The target was a membrane protein from Salmonella enterica I, and the sequence used may represent just one domain of it. The binding site lay across two helical stretches and the loops near them, and offered a mixture of nonpolar surface and charged side chains.

Target sequence: MRLIFQVMTFLNFGVSGNQRDKLRAGIYLLGVEDATEKKLWCGYDLFKTLTLNEIVYVSLKNKTNEELNSRAAELIINKLIEYPCNI

The starting design, a minibinder of 92 residues: MKKYVNLKNYSLKDLLDLALEAGTDGALVFFYAQLKDRGVSEKIIEKIFEKLEKKFSKKIMKKFYKKISLFPNDDPGYDENEEEAEELKKEI

Computed backbone of the complex, before any changes:
Amino acid sequence: MRLIFQVMTFLNFGVSGNQRDKLRAGIYLLGVEDATEKKLWCGYDLFKTLTLNEIVYVSLKNKTNEELNSRAAELIINKLIEYPCNI
Amino acid sequence: MKKYVNLKNYSLKDLLDLALEAGTDGALVFFYAQLKDRGVSEKIIEKIFEKLEKKFSKKIMKKFYKKISLFPNDDPGYDENEEEAEELKKEI
């Protein structure tokens, strides 16, 4: 099985000097946020998008080498669910 | 209190339902990435999205296609989960 983004690949795109790589990372992250907000987590009303994206990036940078081999979408979701829906 | 989401427990239909409920081009990108991660060939992915075009506006689909054009488009030469993807295609 080929993964589009392992966590390490996602992080490397986010710090790349290449604008296309940064766009790829941003589009991927926004996709995960959009697909899951209001169902698995609620936070668009609490944070501006840039602040939310920074929170996610910082969390992933602190992961172990073993966690960095995981699918980026899974670790992104598991950070986002720390902001539950209040209903 | 602490819950963990394991994406391996989500079927392709579950992932599609997340995207349909959200209804945005970003959510479609998420679903596209999940199909690729599960080894679905680009040929089947294209057929799935041809059917999905009928459920979304032209504006949303245009944004979606522009976004995924930035992603790698290589197939690994192996089609995993082809049967699940074909069944999903029939349901759309």
């Amino acid at each position: 099985m080929r993964l589009i983004f392992q966590v390490m690949t996602f992080l490397n795109f986010g710090v790349s000097g290449n604008q296309r790589d940064k766009l790829r990372a941003g589009i991927y992250l926004l996709g995960v946020e959009d697909a899951t907000e209001k169902k698995l987590w609620c936070g668009y009303d609490l944070f501006k998008t840039l602040t939310l994206n920074e929170i996610v990036y910082v969390s992933l940078k602190n992961k172990t080498n073993e966690e960095l081999n995981s699918r980026a979408a899974e670790l992104i979701i598991n950070k986002l669910i720390e902001y539950p829906c209040n209903i | 209190m602490k819950k963990y989401v394991n994406l391996k427990n989500y079927s392709l239909k579950d992932l599609l339902d997340l995207a349909l409920e959200a209804g945005t081009d970003g959510a479609l990108v998420f679903f596209y990435a999940q199909l690729k991660d599960r080894g679905v060939s680009e040929k089947i992915i294209e057929k799935i999205f041809e059917k999905l075009e009928k459920k979304f506006s032209k504006k949303i689909m245009k944004k979606f296609y522009k976004k995924i054009s930035l992603f790698p488009n290589d197939d690994p030469g192996y089609d995993e989960n082809e049967e699940e993807a074909e069944e999903l295609k029939k349901e759309i």

All the structures and changes in binding described here were predicted by computation, and none was measured.

In the starting design, the binder's Tyr4, Val5 and Leu7 formed part of a loop lying along the target helix that carries Glu74, Ile77 and Asn78. The binder's second helix, including Phe30 and Ala33, covered the target from Ile27 to Ala35. Its first helix met target Lys39, and Thr24, in the loop between these two binder helices, hydrogen bonded to target Asp34. Further along the binder, Lys67, Leu70 and Phe71 gathered around target Arg24 and Ile27. Each variant was made from the best design so far and compared with it.

Following Ala22Ile/Phe71Leu, predicted binding was greatly impaired. The binder's Phe71 had rested against target Phe5, Arg24 and Ile27, whereas leucine reached only Ile27. Isoleucine at binder position 22, like alanine, merely grazed the target. A few contacts formed elsewhere, but binder Thr24 lost its hydrogen bond to target Asp34, and binder Val29 left target Ile27. A broad aromatic ring probably spanned this patch better than leucine could, although neither change was tested alone.

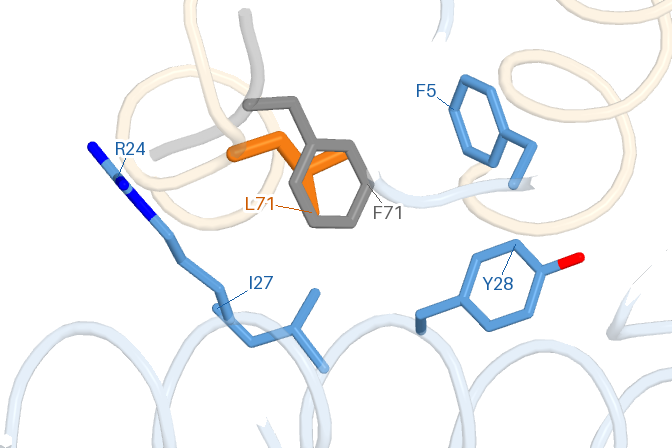
Phe71Leu beside target Phe5, Arg24, Ile27 and Tyr28, with the old side chain in gray, the new one in orange and target residues in blue. Dashes in these pictures mark polar contacts in a single prediction; only those that persist from model to model count as bonds in the text.

With Asn6Asp, modelled binding held steady against the starting design. Binder Asn6 had only brushed target Glu74, and aspartate put a second negative charge close to it. Any repulsion seemed to cost little, perhaps because water screened the charges. The change was not kept.

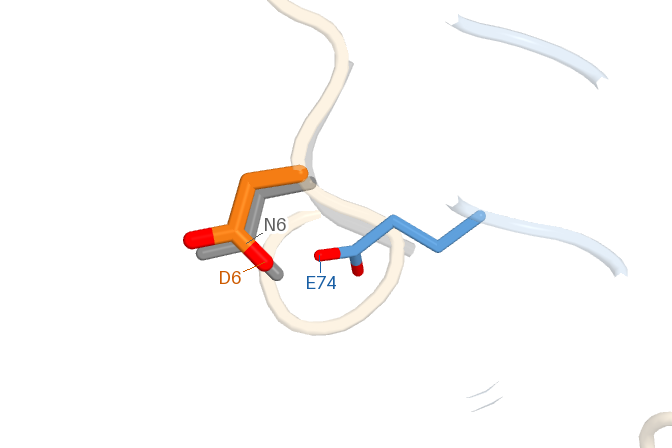
Asn6Asp beside target Glu74.

Binding under Ala22Glu was predicted to be impaired. Binder Ala22 had lain just within reach of target Asp34 and Ala35. Glutamate formed a salt bridge with target Lys39, but the hydrogen bond from binder Thr24 to target Asp34 disappeared again. Both variants that enlarged position 22 lost this bond, suggesting that a small residue there let the adjoining loop settle against the target.

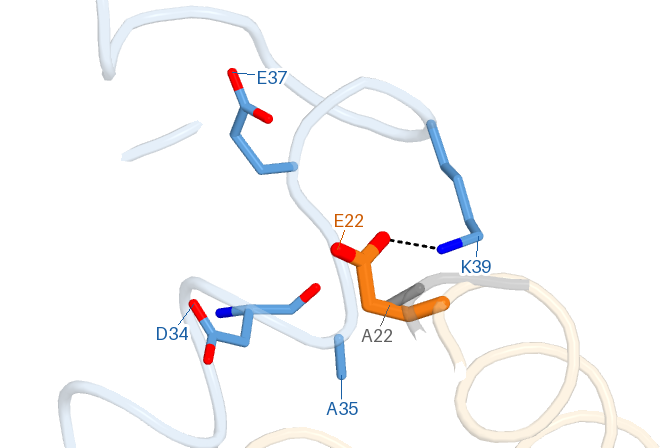
Ala22Glu with target Asp34, Ala35, Glu37 and Lys39.

The sequence containing Lys66Glu was expected to bind about as tightly as the starting design. Neither side chain at this position in the binder's fourth helix made lasting contact with the target, which probably explains why reversing the charge was tolerated. New contacts elsewhere, from binder Lys3 to target Ile81 and binder Pro76 to target Arg2, brought no clear advantage.

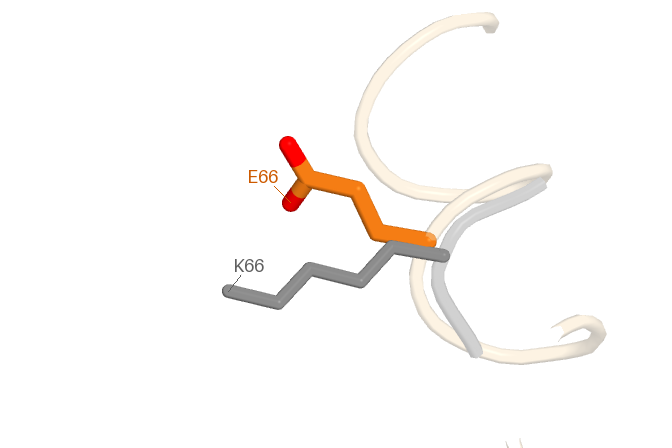
Lys66Glu, with no target residue near enough to be drawn.

Variant Val5Ile was predicted to preserve affinity. Binder Val5 lay against target Ile77 and Ile81 and made a backbone hydrogen bond to target Asn78. Isoleucine, one carbon larger, kept all of this and also reached target Leu40. This nonpolar patch appeared to accept either branched side chain, and valine stayed.

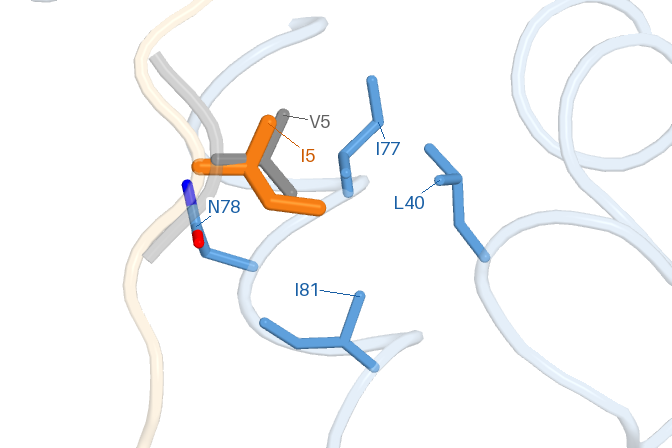
Val5Ile among target Leu40, Ile77, Asn78 and Ile81.

Following Asp74Tyr, the complex showed essentially unchanged binding in the model. In this binder loop, both aspartate and tyrosine made only glancing contact with target Arg2. An aromatic ring can stack against arginine, but no such close pairing emerged, and the starting design remained the best so far.

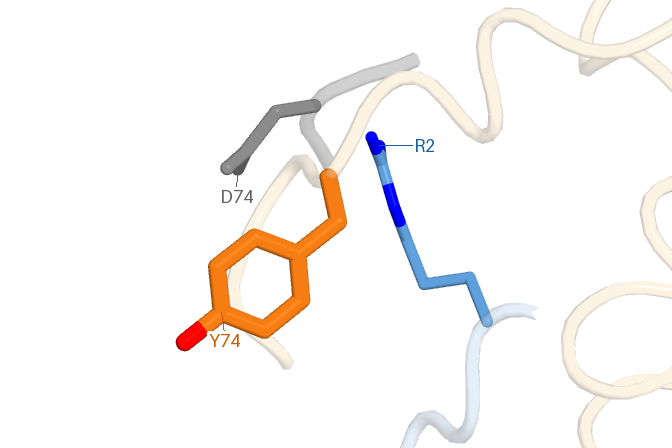
Asp74Tyr near target Arg2.

With Tyr4Asn/Phe30Ser, predicted binding deteriorated sharply. Binder Tyr4 had hydrogen bonded to target Glu74 and leaned on both that residue and Asn78, while binder Phe30 had covered target Gly31, Val32 and Ala35. The variant could not be placed reliably on the target, so its new contacts were unknown. Exchanging two aromatic rings for small polar groups probably removed much buried surface, but the loss could not be divided between them.

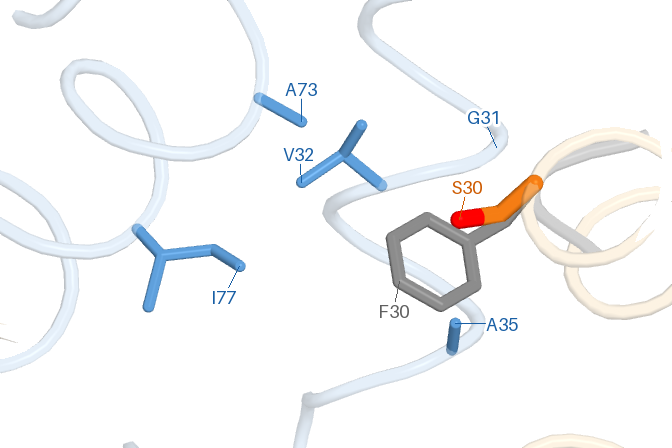
Phe30Ser with target Gly31, Val32, Ala35, Ala73 and Ile77.

Computed binding under Phe30Met was impaired. Methionine touched the same target residues as phenylalanine, namely Gly31, Val32 and Ala35, but binder Thr24 lost its hydrogen bond to target Asp34. Glycine and alanine leave a shallow hollow on a helix, and a rigid, flat ring may have filled it better than a flexible chain. Being hydrophobic was apparently not enough.

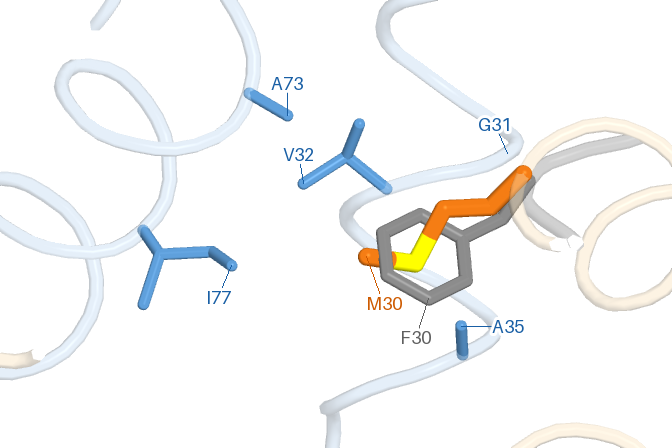
Phe30Met with target Gly31, Val32, Ala35, Ala73 and Ile77.

The sequence containing Leu15Phe/Glu21Ser was predicted to bind more tightly, and it became the best design so far. Both changes lay in the binder's first helix. Position 15 had no persistent target contact before or after. At position 21, glutamate had lain against target Lys39 and formed a salt bridge with it, and serine made a hydrogen bond to it instead. These contacts did not readily explain the gain, and neither change could be credited alone. Both were carried forward.

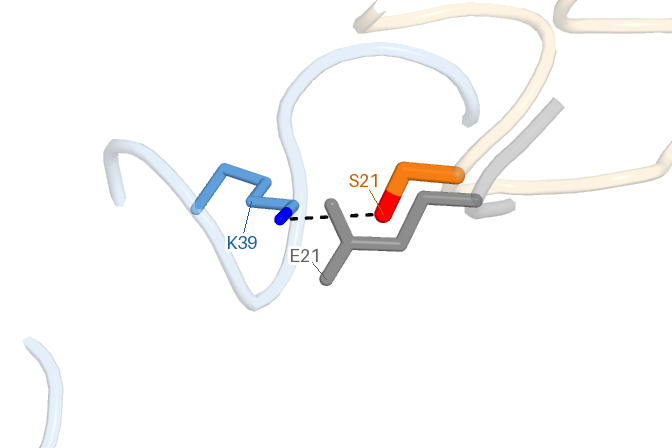
Glu21Ser beside target Lys39.

Variant Lys36Tyr was computed to preserve the affinity of this new design. In the binder's second helix, Lys36 had rested on target Phe5, whereas tyrosine met target Ile4 and made a backbone hydrogen bond to target Arg2. Binder Tyr32 and Ala33 picked up target Leu3, but Ala33 let go of target Tyr28. The gains and losses may have cancelled, and lysine was retained.

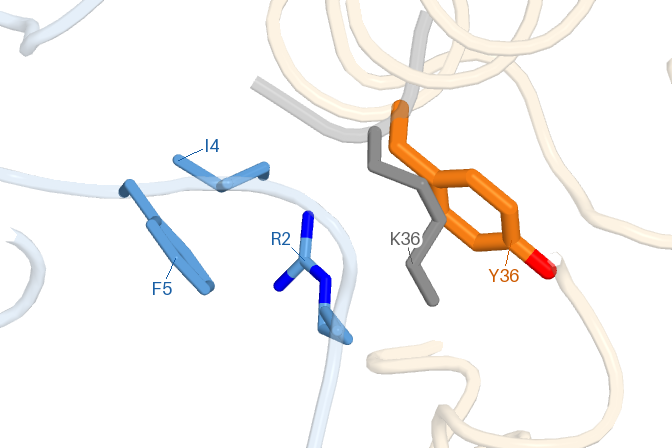
Lys36Tyr with target Arg2, Ile4 and Phe5.

Following Asp37Glu, predicted binding was about the same. Binder Asp37, also in the second helix, had touched target Arg71 and formed a salt bridge with it. The longer glutamate contacted target Leu3 and Arg71, with a hydrogen bond to target Tyr28 and a backbone hydrogen bond to Arg71, but no salt bridge. The new interactions perhaps only made up for the lost charge pair, and the change was set aside.

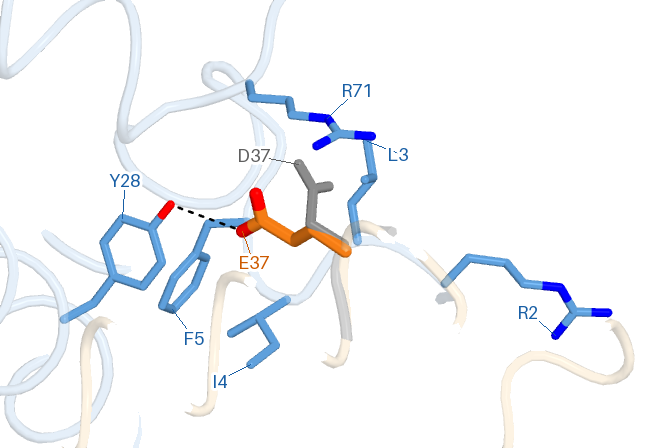
Asp37Glu among target Arg2, Leu3, Ile4, Phe5, Tyr28 and Arg71.

With Ala33Phe, modelled binding improved over the best design so far. Binder Ala33 had touched only target Tyr28, while phenylalanine reached from the second helix to both Tyr28 and Phe5 of the target. Joining these two aromatic residues probably buried surface that a methyl group could not cover. Elsewhere, binder Lys3 gained contact with target Ile81. The improvement came even though binder Asp37 no longer rested on target Arg71, and binder Lys8 and Lys36 approached the like charges of target Arg71 and Arg2, respectively. Ala33Phe was carried forward.

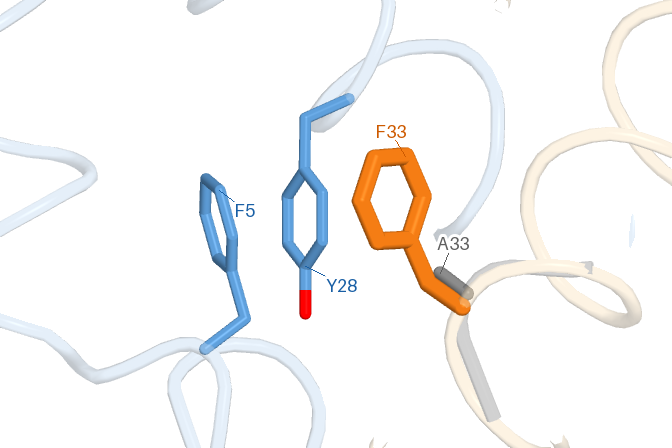
Ala33Phe with target Phe5 and Tyr28.

Binding under Leu7Met/Arg38Lys was predicted to be preserved. Methionine at binder position 7 still lay against target Ala73, Glu74 and Ile77, but lacked leucine's backbone hydrogen bond to Glu74. Binder Arg38 had been close to the like charge of target Arg71, whereas lysine only skimmed target Arg2. That arginine gained a salt bridge with binder Glu80 and parted from binder Lys36 and Pro76. Favorable and unfavorable shifts may have balanced, and neither change was kept.

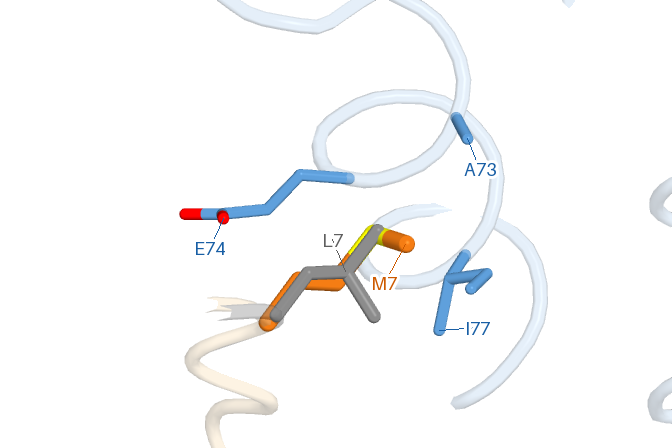
Leu7Met against target Ala73, Glu74 and Ile77.

The sequence containing Phe15Leu/Ser21Glu was expected to bind with much the same tightness. This variant undid the earlier pair of changes while keeping binder Phe33. Binder Ser21 by now only brushed target Lys39, and glutamate restored the close contact and salt bridge, while binder position 15 still had no stable target partner. The pair's earlier advantage was thus no longer evident, suggesting that it depended on the surrounding design. With nothing gained by reverting, Phe15 and Ser21 stayed.

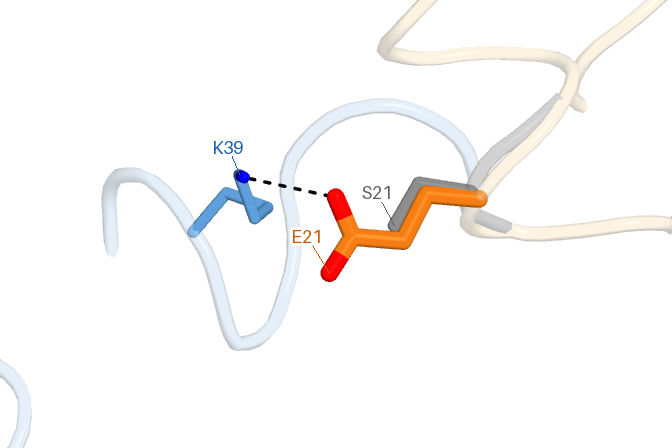
Ser21Glu beside target Lys39.

Variant Lys67Glu was modelled as preserving affinity. From the binder's fourth helix, both lysine and glutamate leaned on target Ile27, although binder Lys3 lost touch with target Ile81 in the variant. The contact at position 67 probably relied on the carbon stem of the side chain, whatever the charge at its tip. Lysine remained.

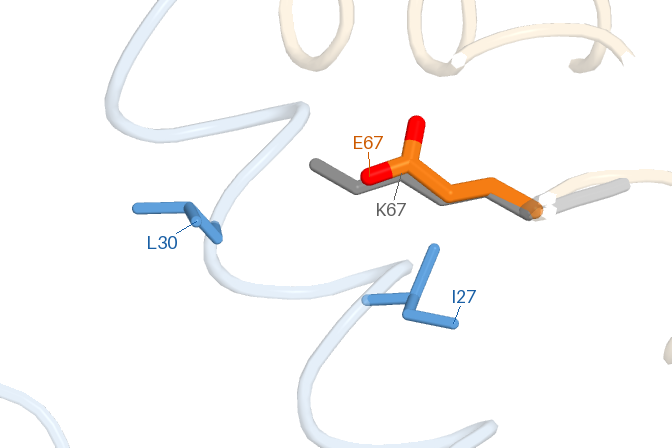
Lys67Glu with target Ile27 and Leu30.

Following Arg38Lys on its own, computed binding was essentially unchanged. Lysine made no lasting target contact, so binder position 38 no longer held a positive charge close to target Arg71. Binder Lys36 also moved away from target Arg2, while binder Lys3 left target Ile81. Separating these like charges gave no clear benefit, and the change was not adopted.

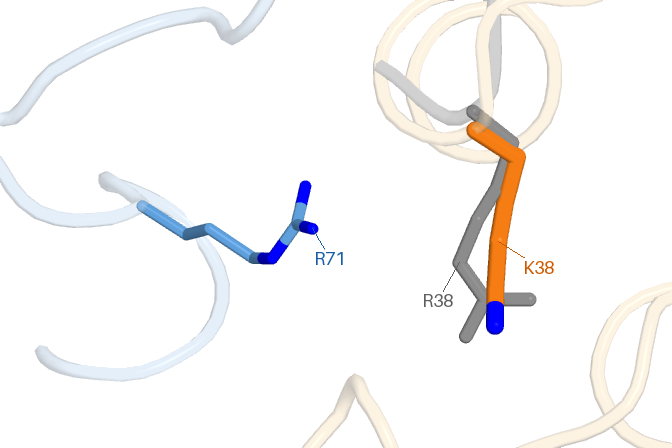
Arg38Lys near target Arg71.

With Lys67Arg, predicted binding held steady against the best design so far, which was retained. Arginine rested on target Ile27 just as lysine had. Three long side chains, two positive and one negative, had now served about equally at binder position 67, supporting the inference that their nonpolar stems made the contact.

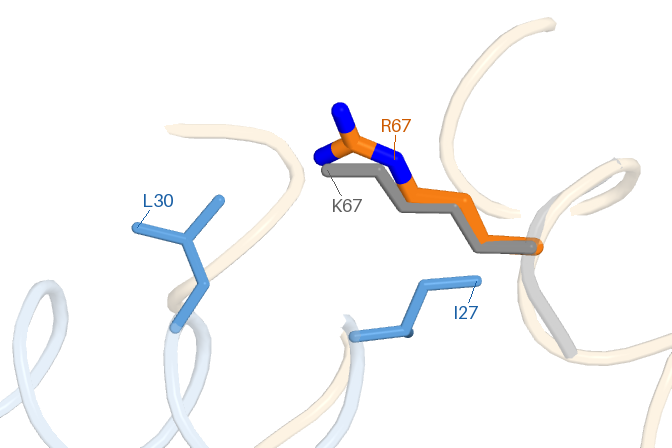
Lys67Arg with target Ile27 and Leu30.

Binding under Arg38Thr was preserved in the model. The short, neutral threonine only grazed target Arg71, which now touched binder Leu7 and Asp37 and hydrogen bonded to binder Gln34. Binder Lys8 and Lys36 were no longer close to the target's arginines, but binder Pro76 lost its contact with target Arg2. As with lysine at position 38, relieving the apparent repulsion made little difference, so it was probably mild to begin with. The change was not kept.

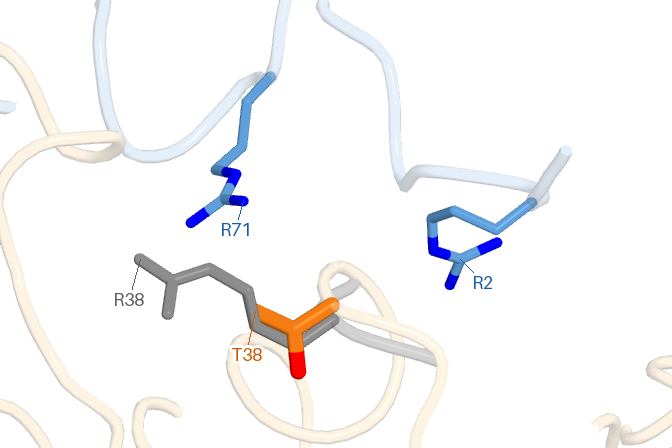
Arg38Thr with target Arg2 and Arg71.

The sequence containing Asp74Glu was predicted to bind about as tightly as the best design so far. In that design, binder Asp74 formed a salt bridge with target Arg2. Glutamate gave this up and only brushed target Leu3, while binder Pro72 gained contact with target Arg24 and binder Lys36 drew away from target Arg2. Together with the earlier tyrosine variant, this suggested that little depended on the side chain at this loop position, and aspartate stayed.

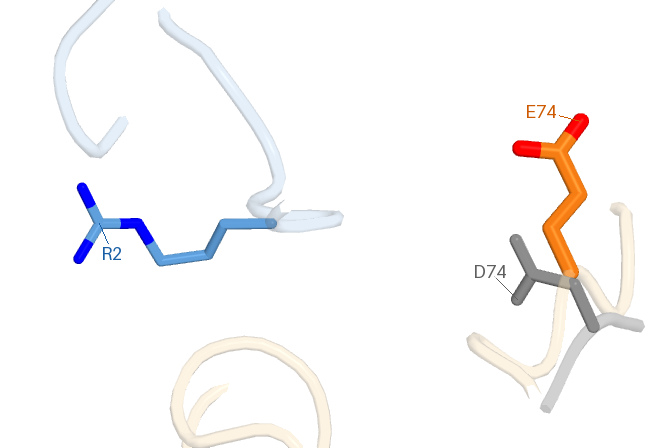
Asp74Glu near target Arg2.

The best design overall carried Leu15Phe/Glu21Ser/Ala33Phe. It was predicted to bind far better than the starting design, and its interface was modelled with confidence.

Final sequence: MKKYVNLKNYSLKDFLDLALSAGTDGALVFFYFQLKDRGVSEKIIEKIFEKLEKKFSKKIMKKFYKKISLFPNDDPGYDENEEEAEELKKEI

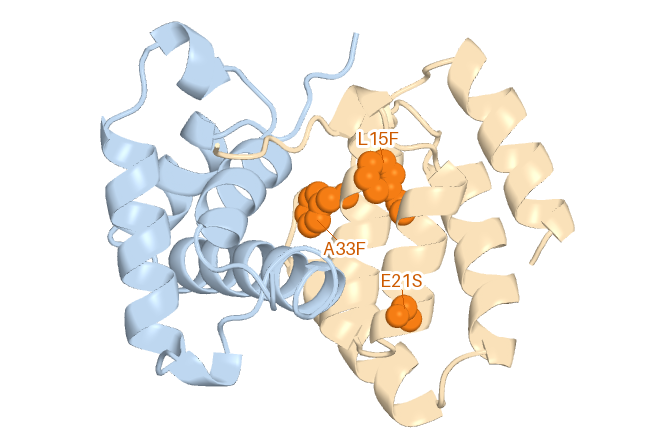
The whole final complex, with the target in pale blue, the binder in pale orange and the side chains changed by Leu15Phe/Glu21Ser/Ala33Phe as orange spheres.

Taken together, the predictions favored a binder that laid aromatic rings on the target's nonpolar surface. Binder Phe30 covered target Gly31, Val32 and Ala35, binder Phe33 joined target Phe5 and Tyr28, and binder Phe71 reached target Phe5, Phe13, Arg24 and Ile27. Single changes supported phenylalanine at positions 30 and 33, while the case for position 71 rested on a double change. Along the target helix from Ala73 to Ile81, the favored design kept binder Tyr4, likewise tested only in a pair, and nonpolar side chains at binder positions 5 and 7, where similar residues were tolerated. Binder Phe15 and Ser21 helped as a pair, but seemed dispensable once Phe33 was present.

The predictions were largely indifferent to the changes tried at binder positions 6, 36, 37, 38, 66, 67 and 74, even when these altered charge. They favored keeping a small residue at binder position 22 and preserving the hydrogen bond from binder Thr24 to target Asp34, which was missing from every poorer variant that could be placed on the target. What they argued against was giving up that bond for an extra salt bridge, or trading the interface's aromatic rings for smaller or more flexible side chains.